# Reading a minibinder's interface with phage shock protein A

The surface this binder covers on bacterial phage shock protein A consists of two helices and the loop joining them, with a hydrophobic strip bordered by glutamates and lysines. The binder is a 76-residue helical miniprotein that lays its first and third helices against it.

Target sequence: MTLKLKLDKAGKSRVDLLARVKLSHDKLKDLRERKASLEARALEALSKNVNPSLINEVAEEIARLENLITAEEQVLSNLEVSRDGVEKSSYSDSAAYRSV

Starting binder: MSPRARRISRQIRKIARRLKATGGRSVRKTRRWIRETERLLRIVEANVEDQDDRNAINNHKLLLKVLRSAVRKALA

Predicted complex (target, then binder):
Amino acid sequence: MTLKLKLDKAGKSRVDLLARVKLSHDKLKDLRERKASLEARALEALSKNVNPSLINEVAEEIARLENLITAEEQVLSNLEVSRDGVEKSSYSDSAAYRSV
Amino acid sequence: MSPRARRISRQIRKIARRLKATGGRSVRKTRRWIRETERLLRIVEANVEDQDDRNAINNHKLLLKVLRSAVRKALA
């Protein structure tokens, strides 16, 4: 395998990681916007003394979104570590070690 | 519902109404009320014996998180 082919593989892998980082950022933005919308609904319902059952359902969905956000934040952190490792390795051609 | 759980529920609604009424101008006092309500909830939780009361406590915890988030947005 020529050096050019090794560099092409490393470049393609880096592009894939960058795309996954962007998708993770977009997913977090969507989850956070959905959570903010539900929080506004819960606050309004609380201020009007609405049925506690309905308010609890909204609060439980907020909790589920918080869990999803936390999990996706970990995914993004792991992707960013991997991306940074690939960027360093591109200078030394060491990215090929991981596939061997 | 226990008398202490009813008191916490009233405090949560009072905080929500204050946040709406002030438009966030008195955020520091509202944060203090949230912390005090959370402290009272921990005391109630430490003494809970019944699953229905534990479910109510968990629901109150979620509502207090909503109030904390509303306070953070008012500060932003």

All structures and outcomes here are computed, with each variant's effect inferred from a prediction of the complex rather than measured. Replacements are always in the binder, and each variant is built on and compared with the current lead, initially the starting sequence.

## K20E and L63A

Together, K20E and L63A are expected to hurt. In the lead, K20 forms a salt bridge with target E44, while L63 packs against target L46, I55 and A59. The variant cannot be placed reliably. Glutamate would probably repel E44, and alanine would leave the hydrophobic patch underfilled.

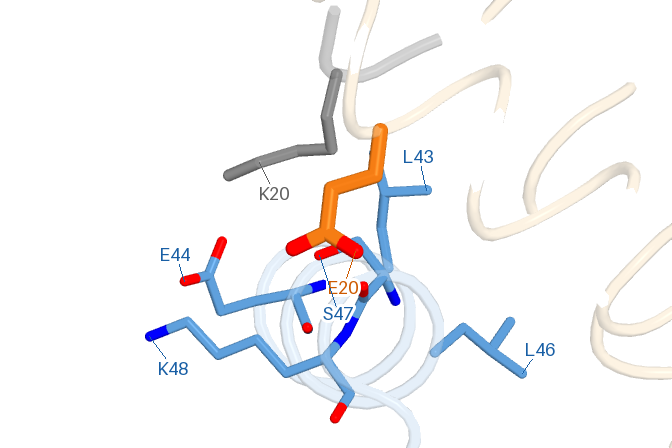
K20E near target L43, E44 and S47, with the variant overlaid on the earlier pose (old side chain gray, new orange, target blue). These views use one predicted model apiece and draw its polar contacts as dashes; the text follows the consensus of the predictions, so the two can differ.

## I8T and K73A

The predicted effect of I8T with K73A is negative, and no dependable pose emerges. Alanine cannot keep K73's salt bridge to target E39. I8 has no steady target contact, though a polar threonine there might unsettle the binder's fold.

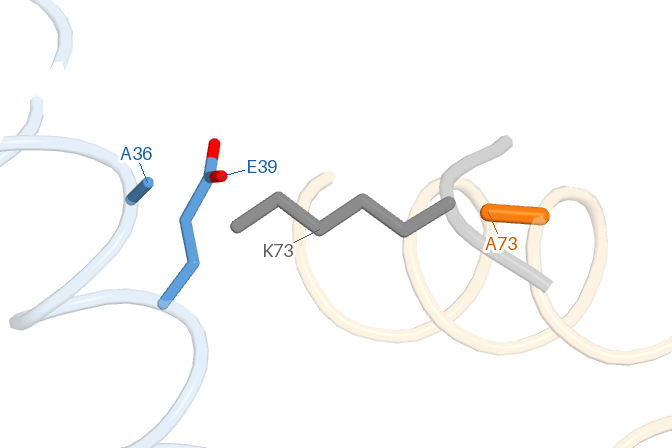
K73A beside target A36 and E39.

## L19Y and L62F

L19Y plus L62F is expected to make little difference. Y19 rests on target L43, which leucine only grazed. F62 reaches target A42, L46, I55 and I62, keeping A59 but leaving A63. However, the pose shifts and R13 loses its hydrogen bond to target N49, so gains and losses may cancel. The lead stays.

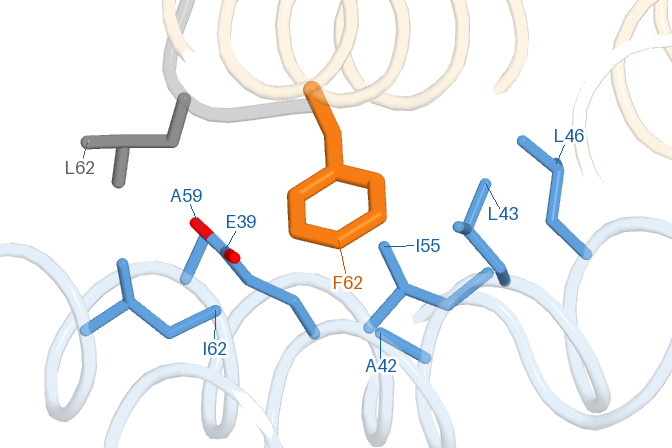
L62F with target A42, L46, I55, A59 and I62.

## A16G and K65F

With A16G and K65F, the design is expected to be a weaker binder, and its placement becomes uncertain. A16 sits against target L46 and S47; glycine removes that methyl group and tends to destabilize helices. Phenylalanine, meanwhile, cannot replace K65's salt bridge to target E66.

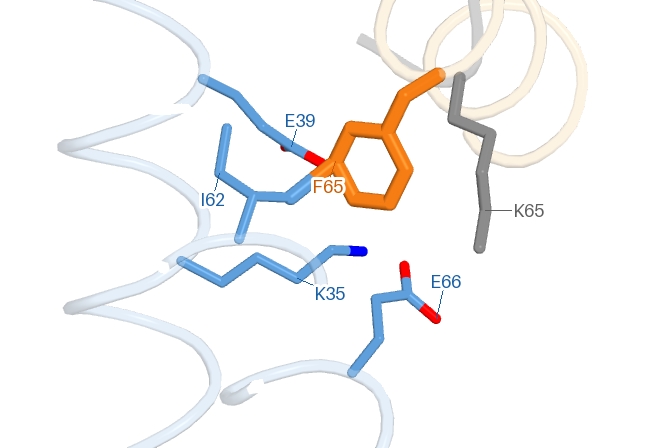
K65F near target E39, I62 and E66.

## L63Y and L67Q

L63Y and L67Q are expected to hurt, leaving no trustworthy pose. Tyrosine may be too bulky for L63's place among target L46, I55 and A59. Glutamine also puts a polar group where L67 brushes target L43 and L46.

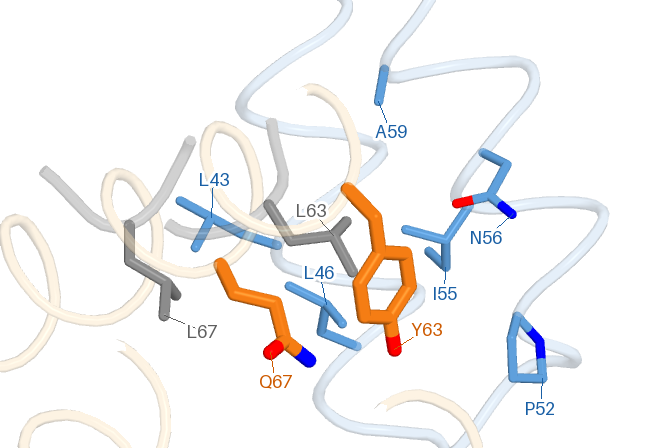
L63Y and L67Q facing target L43, L46, I55 and A59.

## R13F and R42A

R13F with R42A is expected to give a much stronger binder. Arginine hydrogen-bonded to target N49; phenylalanine packs against both N49 and L46, plausibly suiting the place where the hydrophobic strip meets the loop. The pose shifts, bringing L19 onto target L43 and N55 onto target P52. Position 42 makes no steady contact either way, but its contribution cannot be separated. This variant becomes the current lead.

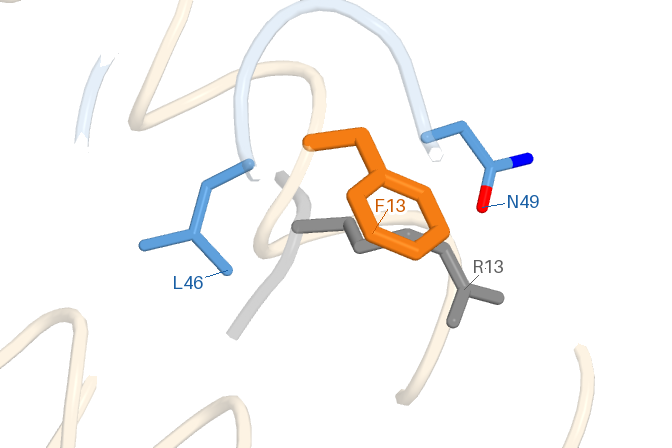
R13F beside target L46 and N49.

## R17L, N55L and N58Q

The predicted effect of R17L, N55L and N58Q is strongly negative. L17 still touches target S47 but cannot make arginine's hydrogen bond to its backbone, and L55 largely loses contact with target P52. Those losses may outweigh Q58's new hydrogen bond to target N56.

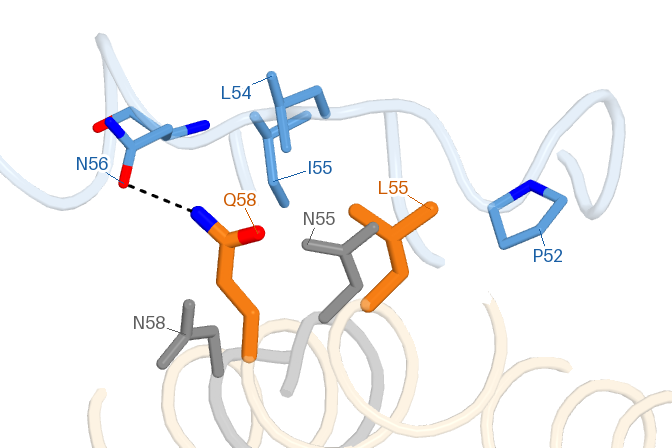
N55L and N58Q near target P52, I55 and N56.

## R17S and V66F

A weaker binder is expected from R17S and V66F. Serine scarcely reaches target S47, and the backbone hydrogen bond goes. F66 extends from target L43 to E39, A42 and L46, but neighboring contacts disappear, including S69's hydrogen bond to target E39. The ring may be crowding its neighbors out.

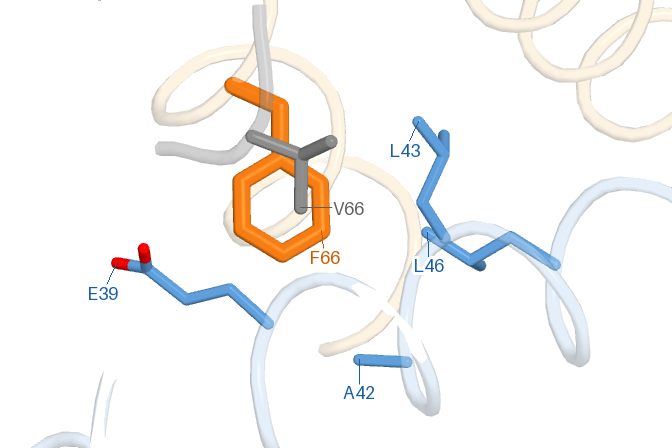
V66F against target E39, A42, L43 and L46.

## L40Y, K65R and S69R

L40Y, K65R and S69R are expected to help. R65 keeps the salt bridge to target E66. Where serine hydrogen-bonded to target E39, R69 forms salt bridges with both E39 and E66, although it also approaches the positive target K35. That pairing is a plausible source of the gain, but the pose shifts too, and Y40, with no steady target contact, could act indirectly. All three carry forward.

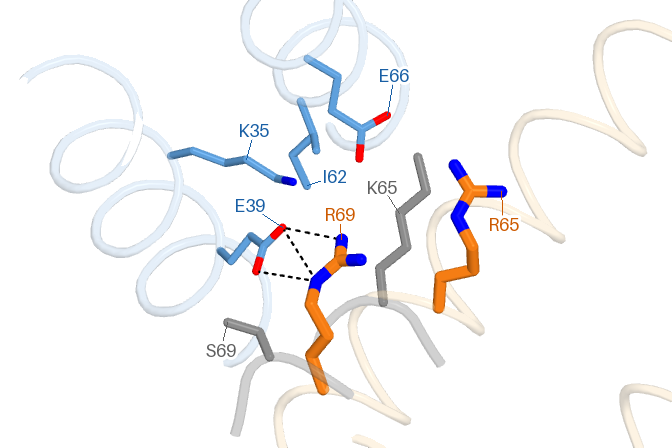
S69R and K65R with target K35, E39 and E66.

## I12L and L75A

Combining I12L with L75A is expected to hurt. I12 packs on target L46 and I55, whereas leucine only skims L46, and neighboring F13 loses target V50 and N51. Position 75 has no steady target contact, so any effect there would probably come through the binder's fold. Either replacement could be responsible.

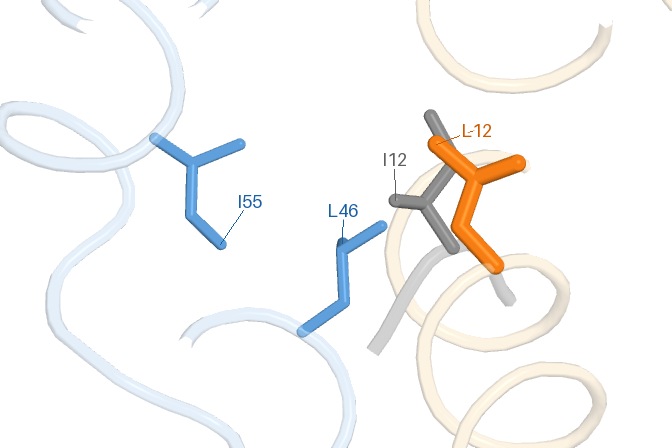
I12L beside target L46 and I55.

## M1V and R17L

M1V with R17L is expected to be a much weaker binder, with no reliable placement. In the lead, M1 rests on target P52 and R17 on target S47. This is another large setback involving L17, suggesting that leucine suits this polar edge poorly, though it is never tested alone.

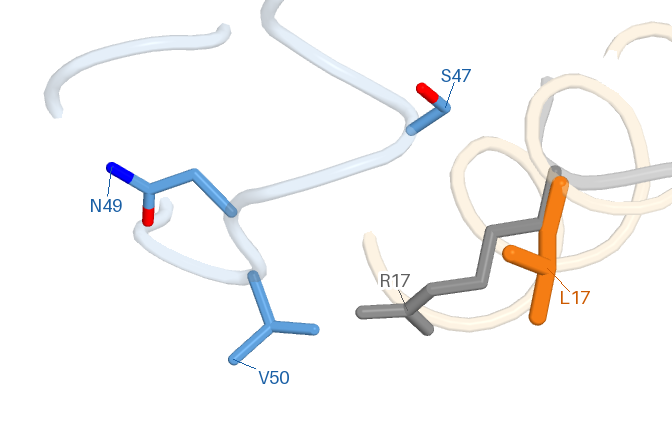
R17L near target S47, N49 and V50.

## R17H and N59L

For R17H and N59L, the predicted effect is strongly negative and the pose is unresolved. Histidine has less reach toward target S47 than arginine. N59 hydrogen-bonds to target N56 and packs on target A59; leucine could pack but cannot supply that bond.

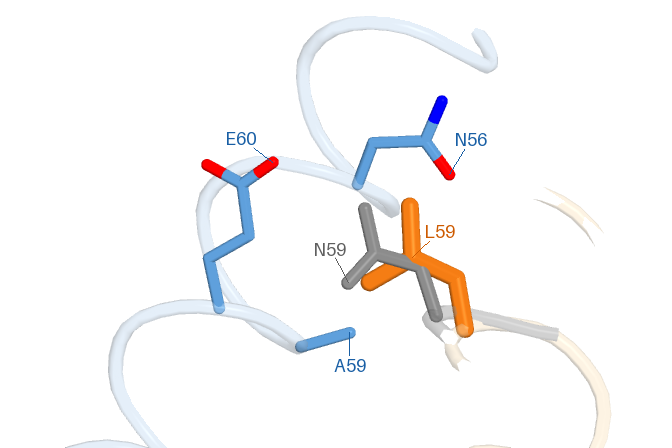
N59L with target N56, A59 and E60.

## F13I, A56L and K73N

F13I, A56L and K73N are expected to weaken binding. F13 spreads across target L46, I55 and the loop from N49 to P52, while isoleucine retains only I55, making this the likeliest cause. Position 56 merely grazes target N56 either way, and K73 has no steady contact left to lose in this lead.

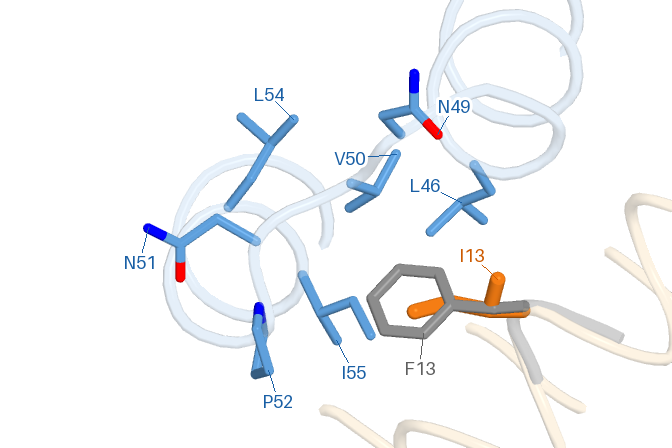
F13I beside target L46, I55 and residues N49 to P52.

## I12L and L62T

I12L paired with L62T is expected to give a stronger binder, and it becomes the current lead. L12 again only skims target L46. The smaller T62 keeps target A59 and I62 but releases A63. F13 moves off target L46, V50 and N51 onto S47 and K48, and A70 meets target L43. Since I12L was unfavorable alongside L75A, its partner evidently matters; threonine may let the third helix settle better.

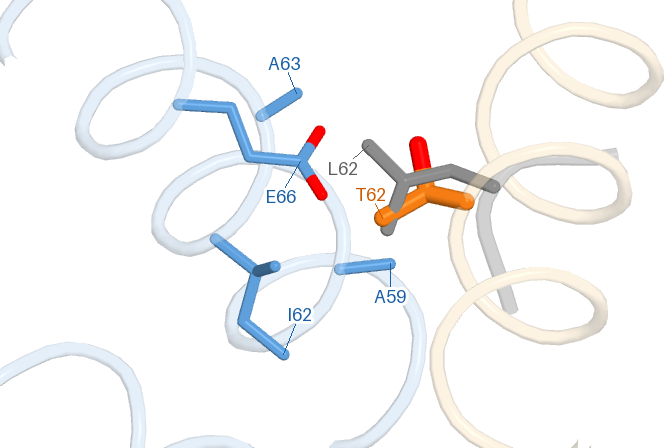
L62T near target A59, I62 and A63.

## A56L and I57V

No real change is expected from A56L and I57V, so neither is kept. L56 just brushes target N56, and position 57 has no steady contact before or after. This makes A56L a less likely culprit in the earlier F13I variant.

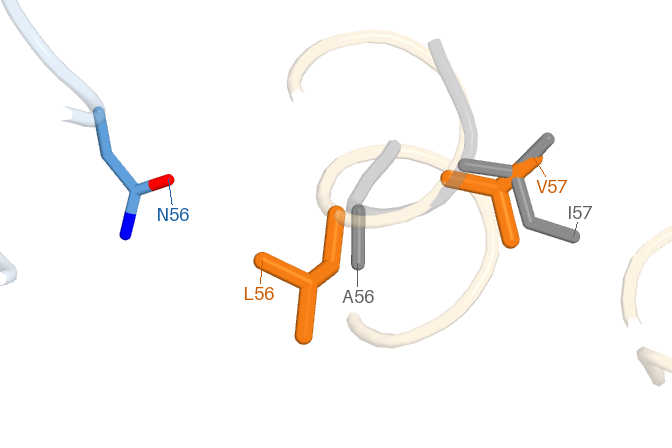
A56L and I57V near target N56.

## F13V, L63F and L67M

F13V, L63F and L67M are expected to hurt badly, and the binder has no convincing pose. Valine lacks the ring that covers target S47, K48 and N49. F63, like tyrosine earlier, may overfill the patch at target L46, I55 and A59. L67 has only a marginal contact with target L43 to lose.

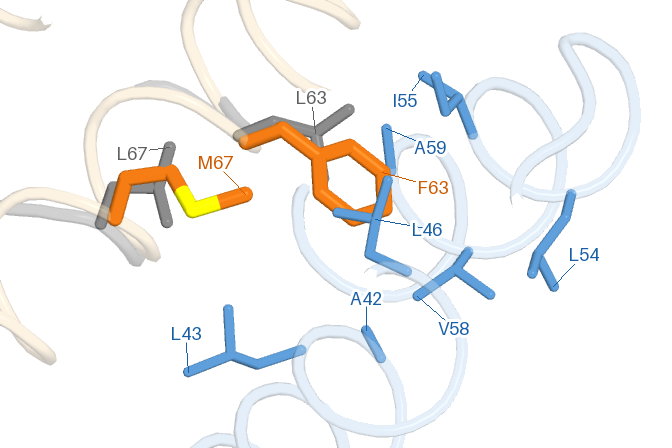
L63F and L67M facing target L43, L46, I55 and A59.

## F13I, K20R and R65M

The predicted effect is negative for F13I, K20R and R65M. I13 keeps only target N49. R20 hydrogen-bonds to target S47 but gives up the salt bridge to target E44, while remaining near the like-charged K48. Uncharged M65 loses target E66. Reduced packing and lost charge pairing could both contribute.

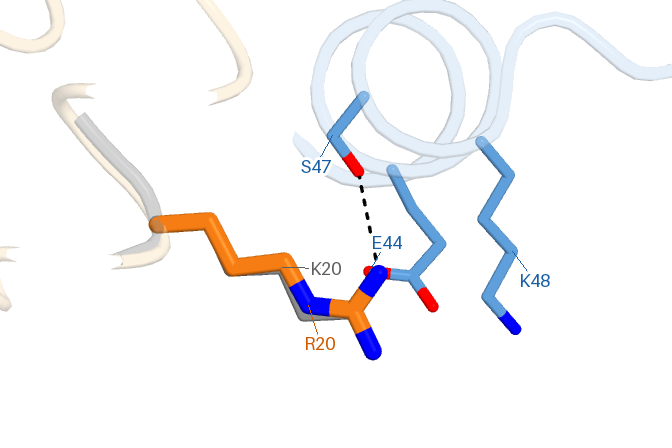
K20R with target E44, S47 and K48.

## R17T and T62W

A much weaker binder is expected with R17T and T62W, and the prediction settles on no clear pose. R17 hardly touches target S47 in this lead, which points suspicion toward tryptophan. Phenylalanine was accommodated at 62 in an earlier pose, but this larger ring may not fit against target A59 and I62.

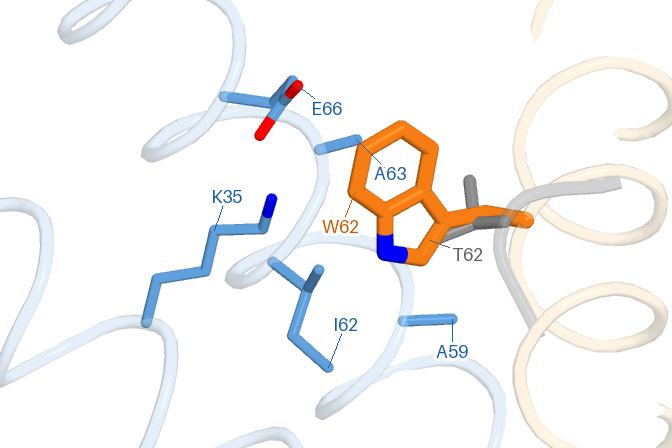
T62W near target A59, I62, A63 and E66.

## A16M, R65K and V66I

A16M, R65K and V66I are expected to hurt considerably, leaving the placement uncertain. Lysine at 65 paired with target E66 in earlier leads, so added bulk seems the likelier problem. Methionine must fit where A16 meets target L46 and S47, and isoleucine where V66 meets target E39, L43 and I62.

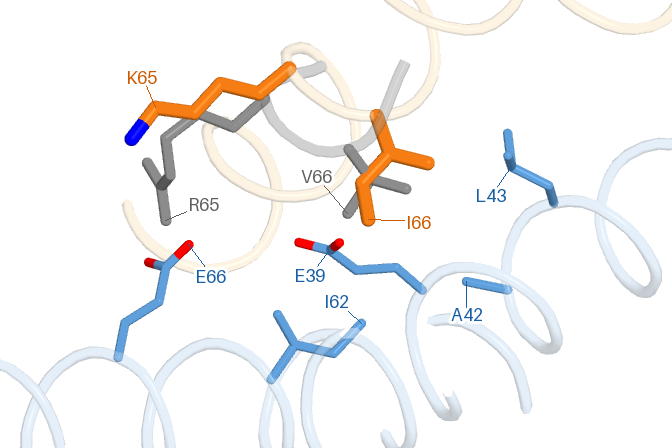
V66I and R65K with target E39, L43, I62 and E66.

## The resulting design

The best design is the I12L and L62T variant, which also carries R13F, L40Y, R42A, K65R and S69R. It has a confidently modelled interface and is expected to be a much stronger binder than the start.

Final binder: MSPRARRISRQLFKIARRLKATGGRSVRKTRRWIRETERYLAIVEANVEDQDDRNAINNHKTLLRVLRRAVRKALA

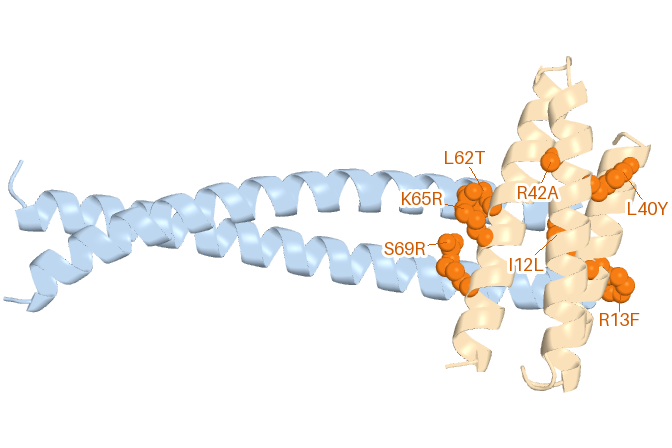
The whole final complex, with the target pale blue, the binder pale orange and side chains that differ from the start as orange spheres.

## What this target wants from a binder

On the binder's first helix, the predictions favor phenylalanine at 13 against the target loop around N49, alanine at 16 against target L46 and S47, and lysine at 20 paired with target E44. Arginine at 17 is worth keeping, since every variant replacing it fares worse, although its final contact is slight.

On the third helix, they favor modest side chains along the hydrophobic strip: N59 and T62 at target A59, L63 on target L46, I55 and A59, and V66 and A70 on target L43. Positive residues at 65 and 69 complement target E66 and E39.

The predictions argue against smaller branched residues at 13, resizing 16 or 63, enlarging 66, tryptophan at 62, and removing the positive charge at 20 or 65. Because every variant combines replacements, these preferences remain inferences about individual positions.